Designing a helical minibinder against NblA

The binder covered a long, mostly helical surface of the cyanobacterial phycobilisome degradation protein NblA, with a hydrophobic patch at one end, a polar middle and a mix of charged and nonpolar side chains at the other. The complexes described here were all computer models, and every binding outcome was predicted from them rather than measured.

Target sequence: MNILGQLNLEQEQELQRVKDKTQDLSLEQTQSYLVELMRQIIVRDNLINHLLTVTNVPQEQYSRSILLQSKSS

Starting binder, 89 residues: PSVEEVKAFMRRKVEDAFAAAPGMNYSEASKASDDAAFELVAIFVEVLAEQGGELSREEIESLLAETISLLYEVSRHFFLHMLFNGDDQ

Computed backbone of the complex, before any changes:
Amino acid sequence: MNILGQLNLEQEQELQRVKDKTQDLSLEQTQSYLVELMRQIIVRDNLINHLLTVTNVPQEQYSRSILLQSKSS
Amino acid sequence: PSVEEVKAFMRRKVEDAFAAAPGMNYSEASKASDDAAFELVAIFVEVLAEQGGELSREEIESLLAETISLLYEVSRHFFLHMLFNGDDQ
């Protein structure tokens, strides 16, 4: 059973394979893969925000409450 | 089509994209990842525009959750492909 924020065995094994692979890469290759991963994350974030917008399910319903609490402290 | 039929259609599109991945170089896989993601979003938006008034809130949220889940699968699949097969370049 997973606690939110903890990885299960299969997920940990996948990350170990990635770790092993990246140890064989040059700095330049690693930087290139890191930038590409970040690029894909940004694109996905944009697409998810678009999906949330068109469904009229604002991500802010949950986050807005947390943000307002932070500002009022 | 029903929400379940749309989900199946989306899953088929993802599986077709994954089946085409062997042999792709880094640039081709990066583009294929984006193309598959954009297609999933386009399918969702089209279904919402054509049938949104006929779908319940629960059905829309279920389809949204599936679409988001598939966006993660696409990126994970193609990035791992690029990582493990990209150094052929």
């Amino acid at each position: 059973m997973n606690i939110l924020g903890q990885l299960n065995l299969e997920q940990e094994q996948e990350l170990q394979r990635v770790k092993d692979k990246t140890q064989d890469l040059s700095l330049e290759q690693t930087q290139s893969y890191l930038v590409e991963l970040m690029r894909q994350i940004i694109v996905r974030d944009n697409l998810i925000n678009h999906l949330l917008t068109v469904t009229n399910v604002p991500q802010e319903q949950y986050s807005r409450s947390i943000l307002l609490q932070s500002k009022s402290s | 089509p029903s929400v379940e039929e749309v989900k199946a259609f989306m899953r088929r599109k993802v599986e077709d994209a994954f089946a085409a991945a062997p042999g792709m170089n880094y640039s081709e896989a990066s583009k294929a990842s984006d193309d598959a993601a954009f297609e999933l979003v386009a399918i969702f938006v089209e279904v919402l525009a054509e049938q949104g008034g006929e779908l319940s809130r629960e059905e829309i949220e279920s389809l949204l959750a599936e679409t988001i889940s598939l966006l993660y699968e696409v990126s994970r699949h193609f990035f791992l492909h690029m990582l493990f097969n990209g150094d052929d370049q």

At the start, the binder's second and third helices lay across target Leu47, Ile48, Leu51, Val54 and Thr55. In the middle they met target Glu36, Arg39, Gln40 and Arg44, and the end of the third helix reached target Val18, Lys21 and Tyr33. Each trial made substitutions in the best binder so far, called the reference, and was compared with it.

Trial 1. For this binder, F44W with R76Q was predicted to hinder binding. Binder Phe44 had rested against target Leu51, Val54 and Thr55, and the larger tryptophan lost Val54. Binder position 76 only grazed target Glu14, whether as arginine or glutamine. The indole may have fitted the patch less well, but the loss of positive charge near Glu14 could also have mattered.

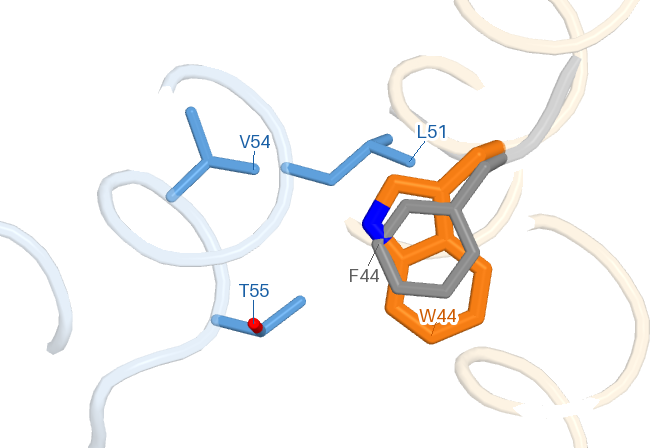
F44W beside target Leu51, Val54 and Thr55, with the old binder laid onto the new pose, the old side chain gray, the new one orange and target residues blue. These views use one predicted model apiece and draw its polar contacts as dashes; the text goes by what most predictions agree on, which may be fewer bonds.

Trial 2. Were the binder to take on L83R and D87K, the predicted result would be a loss of binding. Binder Leu83 had nestled among target Val18, Lys21 and Tyr33, while binder Asp87 formed a salt bridge with Lys21. Neither replacement kept a lasting contact, and neighboring binder Phe84 came away from target Arg17 and Lys21. Positive charges probably suited this already basic corner poorly.

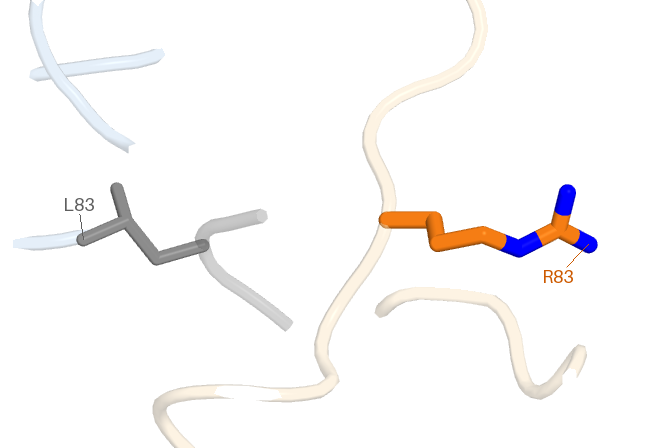
L83R, with the old binder laid onto the new pose and no target residue near enough to draw.

Trial 3. With S30D and L83S, the modeled hold of the binder on the target loosened greatly. Binder Ser30 had hydrogen-bonded to target Glu36 and Arg39. Aspartate formed a salt bridge with Arg39 but brought its negative charge close to that of Glu36. Serine at binder position 83 lost the leucine's nonpolar contacts. Charge repulsion and lost packing were both plausible causes.

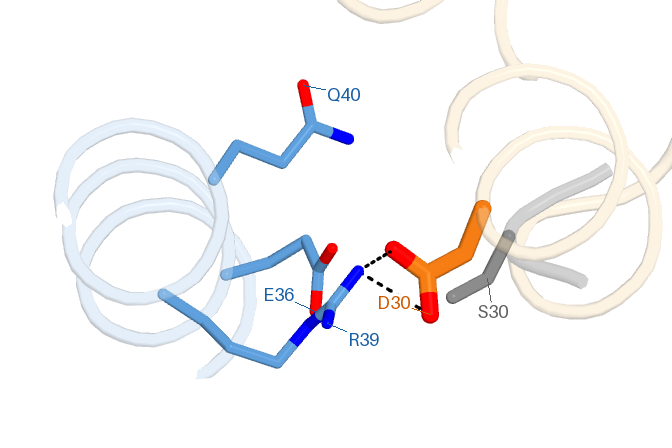
S30D with target Glu36, Arg39 and Gln40.

Trial 4. Combining L64M with R76W was predicted to weaken binding. Methionine kept binder Leu64's contacts with target Leu51 and Thr55 and added Leu52, while tryptophan at binder position 76 merely brushed target Glu14 and Val18. Elsewhere, binder Phe79 lost contact with target Glu36. These small changes gave no clear explanation for the result.

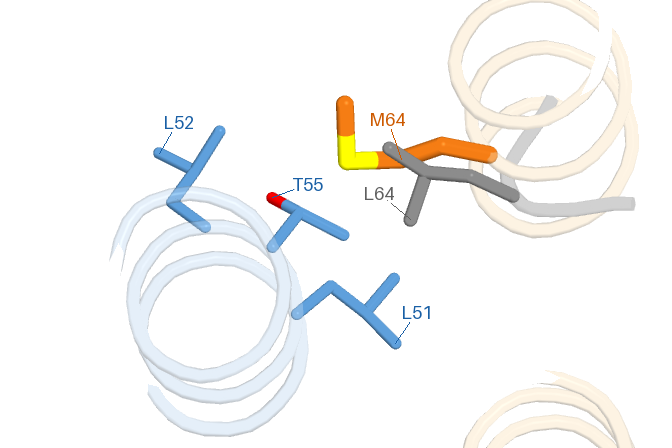
L64M with target Leu51, Leu52 and Thr55.

Trial 5. Introducing Y26R and L48K gave a predicted improvement in binding. Binder Tyr26 had leaned on target Tyr33 and Glu36. Arginine kept the Tyr33 contact and hydrogen-bonded to both the side chain and backbone of target Ser32. Lysine at binder position 48 retained the leucine's contact with target Val54 but not Thr55. The new hydrogen bonds were the likelier benefit, though neither substitution was tested alone. Both were carried forward in the new reference.

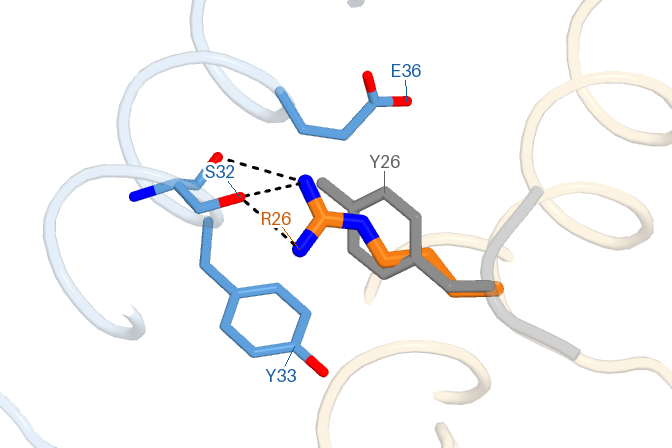
Y26R with target Ser32, Tyr33 and Glu36.

Trial 6. With E39D and V45D, the binder's predicted hold was essentially unchanged. Binder position 39 had no lasting target contact before or after. Binder Val45 had only skimmed target His50 and Val54, whereas aspartate lay against His50 and hydrogen-bonded to it. At the rim of the patch, that bond may have done little more than replace bonds to water. The reference was kept.

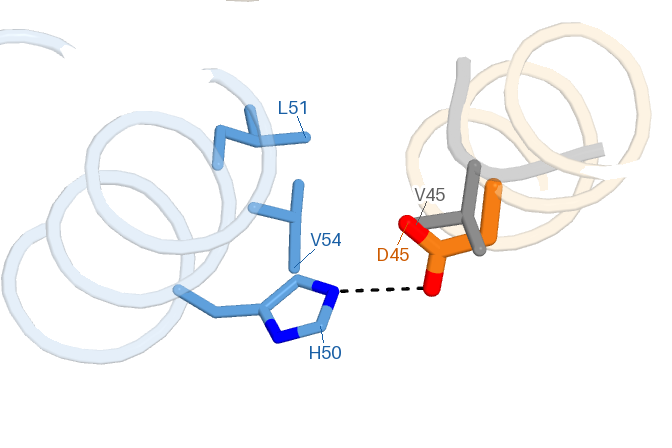
V45D with target His50, Leu51 and Val54.

Trial 7. For this binder, V45L with S75V was predicted to be about binding-neutral. The longer leucine at binder position 45 reached target His50 and Leu51. Valine at binder position 75 gave up the serine's hydrogen bond to target Gln40 but sat against both Gln40 and Arg44. Either both positions were tolerant or a gain offset a loss, and neither substitution was adopted.

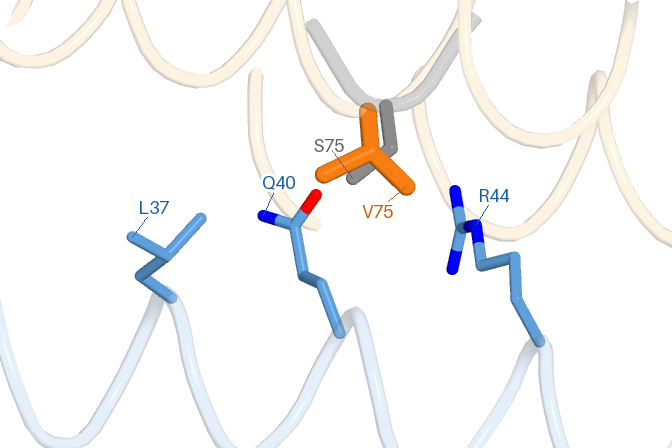
S75V with target Leu37, Gln40 and Arg44.

Trial 8. Were the binder to take on A37K and Y72T, an improvement in binding would be expected. Binder Ala37 had touched target Arg44. Lysine instead lay along target Val43 and Leu47 and hydrogen-bonded to Gln40, a natural use of its nonpolar stem and polar tip. Binder Tyr72 had covered target Arg44 and Ile48, while the smaller threonine hydrogen-bonded to Arg44. Both substitutions seemed suited to this border between polar and hydrophobic surface, and both joined the reference.

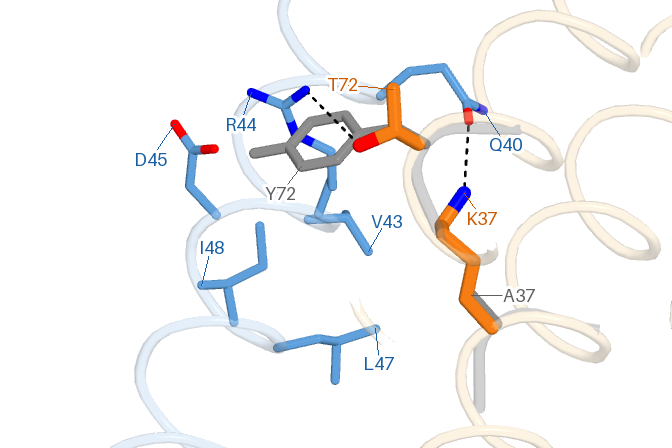
A37K and Y72T with target Gln40, Val43, Arg44, Asp45, Leu47 and Ile48.

Trial 9. With F44H and V45D, the modeled grip on the target stayed about the same. Histidine preserved binder Phe44's contact with target Leu51. Aspartate at binder position 45 exchanged the valine's contact with target Val54 for a hydrogen bond to His50, while binder Thr72 lost its bond to target Arg44. As in trial 6, this rim appeared to accept polar residues without rewarding them.

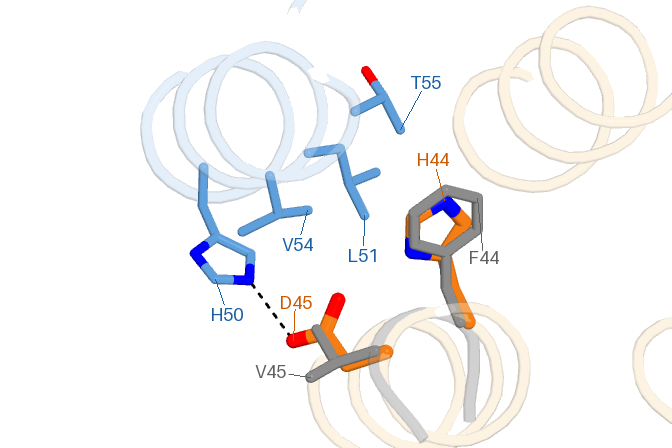
V45D and F44H with target His50, Leu51, Val54 and Thr55.

Trial 10. The pair I60S and L83I was predicted to hinder binding. Binder position 60 was only marginally in contact with target Thr55 in either form. Isoleucine at binder position 83 still met target Lys21 and Tyr33 but lost Val18, suggesting that shape mattered there as well as hydrophobicity. Removing binder Ile60 might also have disturbed the binder's own packing.

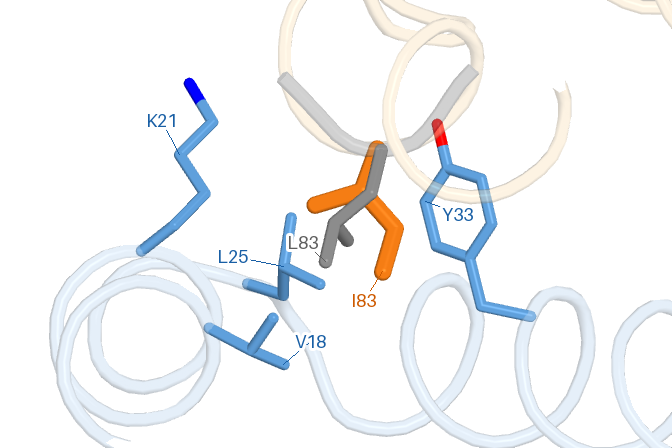
L83I with target Val18, Lys21, Leu25 and Tyr33.

Trial 11. Taking on T67N and L80K brought a large predicted loss of binding. Asparagine dropped binder Thr67's contact with target Leu51, and lysine only grazed target Glu14, against which binder Leu80 had rested. No salt bridge formed despite the opposite charges. The binder shifted on the target, and its Arg26 and Thr72 lost hydrogen bonds to the target's Ser32 backbone and Arg44, respectively. The original side chains may have helped to seat the third helix.

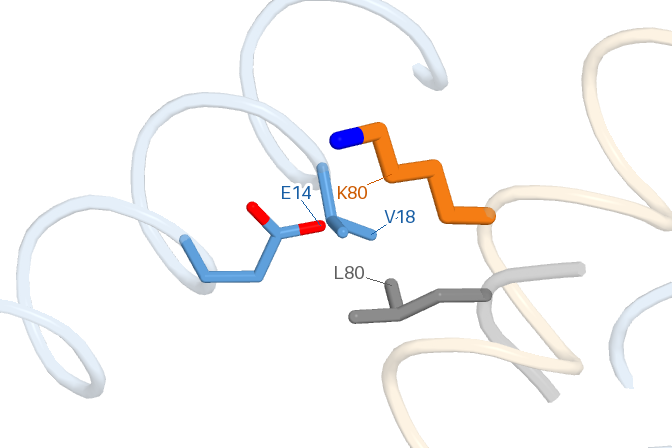
L80K with target Glu14 and Val18.

Trial 12. With K37A and S75T, the binder's computed hold loosened. Returning binder position 37 to alanine removed the hydrogen bond to target Gln40 and the contact with Val43, leaving only a faint touch on Leu47. Threonine at binder position 75 brushed target Gln40 and Arg44 just as serine had, so the missing lysine was the more likely cause.

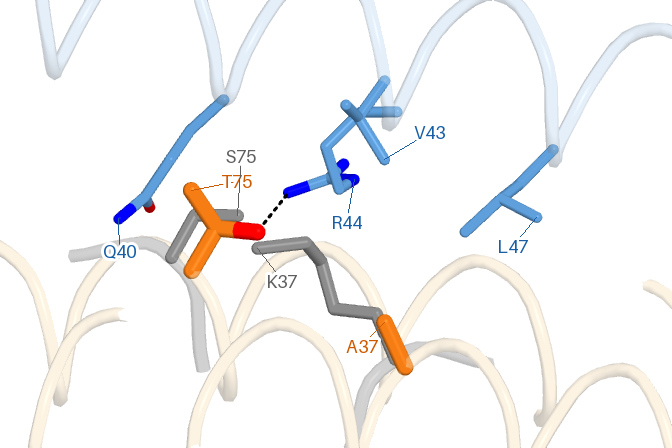
K37A and S75T with target Gln40, Val43, Arg44 and Leu47.

Trial 13. For this binder, F9E with K37A was expected to reduce binding. Binder position 9, in the first helix, made no lasting target contact as either residue. Alanine again gave up the lysine's interactions with target Gln40 and Val43, and binder Thr72 lost its bond to target Arg44. The repeated result strengthened the case for binder Lys37, although glutamate could also have unsettled the binder's fold.

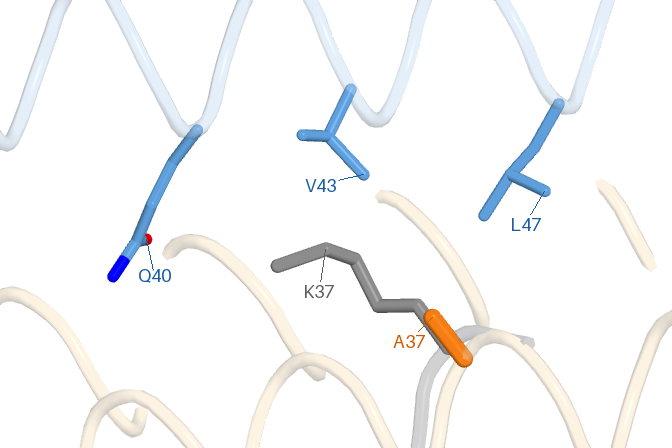
K37A with target Gln40, Val43 and Leu47.

Trial 14. Were the binder to take on T67I and R76W, predicted binding would fall sharply. Although more hydrophobic than binder Thr67, isoleucine scarcely reached target Leu51. Binder Arg76 formed a salt bridge with target Glu14 in this reference, and tryptophan traded it for contacts with target Leu15 and Leu37. The binder again shifted position, and the new nonpolar contacts apparently could not make up for what was lost.

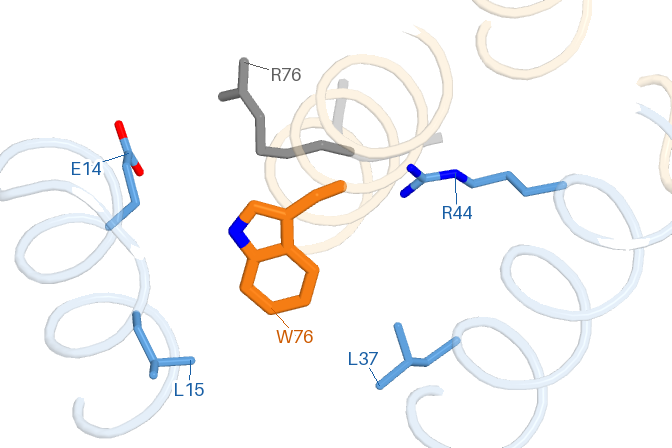
R76W with target Glu14, Leu15, Leu37 and Arg44.

Trial 15. With L64Q and T72W, the modeled hold on the target slackened. Glutamine at binder position 64 left target Leu51 and hydrogen-bonded to Thr55. Tryptophan at binder position 72 lay against target Arg44 without the threonine's hydrogen bond. Together with trial 8, this suggested that Arg44 was better met by a small hydroxyl-bearing residue than by a large ring.

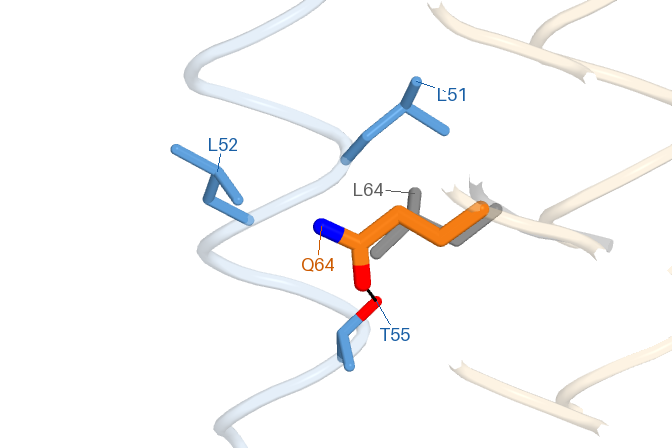
L64Q with target Leu51, Leu52 and Thr55.

Trial 16. S33Q together with L64K was predicted to hinder binding severely. Glutamine kept binder Ser33's hydrogen bond to target Gln40 and added packing there. Lysine at binder position 64 kept target Leu51, reached Leu52 and hydrogen-bonded to Thr55, while binder Thr72 lost its bond to target Arg44. The mostly richer contacts did not explain so large a decline, though placing a charge against the hydrophobic patch may have been costly.

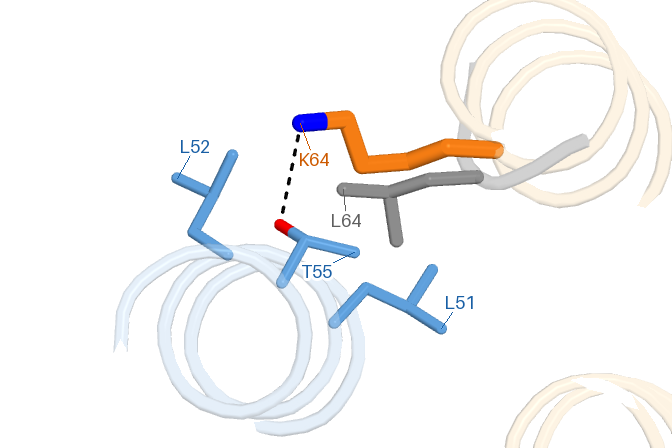
L64K with target Leu51, Leu52 and Thr55.

Trial 17. Adopting K48L and F84D led to a predicted loss of binding. Binder Lys48 had lain against target Val54 and Thr55, whereas the restored leucine only skimmed Thr55. Aspartate replaced binder Phe84's packing against target Arg17, Val18 and Lys21 with salt bridges to Arg17 and Lys21. Exposed charge pairs may have been worth less than the ring's nonpolar cover, but the two effects could not be separated.

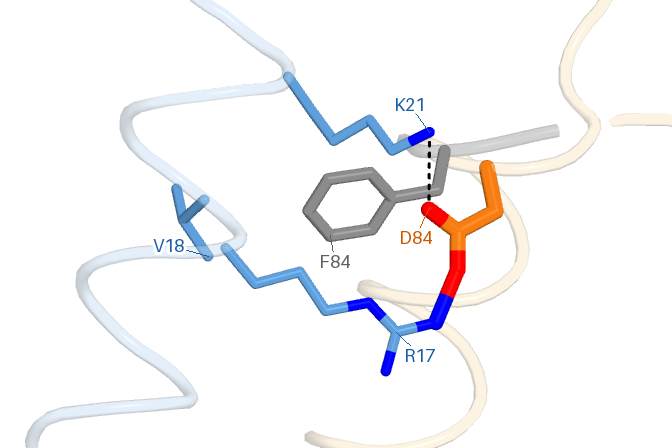
F84D with target Arg17, Val18 and Lys21.

Trial 18. With R26K and L83N, the binder's predicted hold loosened greatly. Lysine at binder position 26 still hydrogen-bonded to the side chain of target Ser32 but lost the backbone bond and the packing, perhaps because it lacked arginine's broad, flat tip. Asparagine at binder position 83 made a backbone-mediated hydrogen bond with target Tyr33 but abandoned the leucine's packing against target Val18, Lys21 and Tyr33.

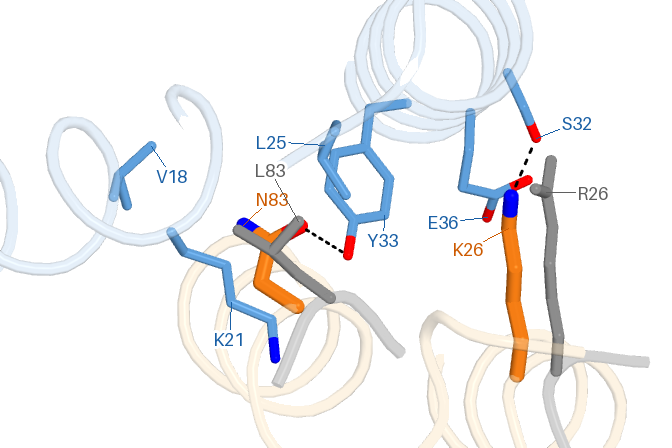
R26K and L83N with target Val18, Lys21, Leu25, Ser32, Tyr33 and Glu36.

The best design overall was the reference from trial 8, carrying Y26R, A37K, L48K and Y72T. It was predicted to bind far better than the starting binder, and its interface was modeled with confidence.

Final binder: PSVEEVKAFMRRKVEDAFAAAPGMNRSEASKASDDAKFELVAIFVEVKAEQGGELSREEIESLLAETISLLTEVSRHFFLHMLFNGDDQ

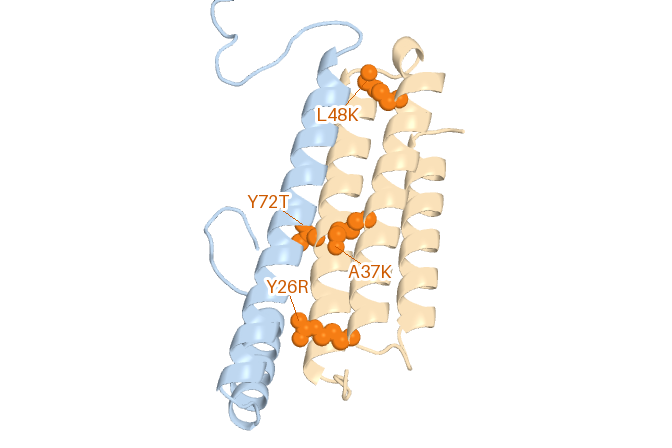
The whole final complex, with the target pale blue, the binder pale orange and side chains that differ from the start shown as orange spheres.

For this target, the predictions favored nonpolar cover at both ends of the site. Binder Phe79, Leu80, Leu83 and Phe84 covered the region around target Glu14, Val18, Lys21 and Tyr33, and every design that replaced Leu83 fared worse. At the other end, binder Phe38, Val41, Phe44, Leu64, Thr67, Ile68 and Leu71 covered target Leu47, Ile48 and Leu51. Designs replacing Leu64 or Thr67 also always fared worse, even when the newcomer was hydrophobic. Because substitutions came in pairs, these preferences remain inferences.

Between and around those patches, the predictions favored well-placed polar groups: binder Arg26 at target Ser32, a neutral serine at binder position 30 between target Glu36 and Arg39, binder Asp34 at target Arg39, binder Thr72 at target Arg44 and binder Arg76 at target Glu14. Lysine suited binder positions 37 and 48, where it could lie along nonpolar surface, with Lys37 also reaching target Gln40. Binder position 45 tolerated either kind of chemistry.

The predictions argued against an acidic residue beside target Glu36, charged replacements at binder positions 64, 80, 83 and 84, and tryptophan at 44, 72 or 76. A new hydrogen bond or salt bridge was generally not favored when it displaced a well-fitted hydrophobic side chain from the main patches.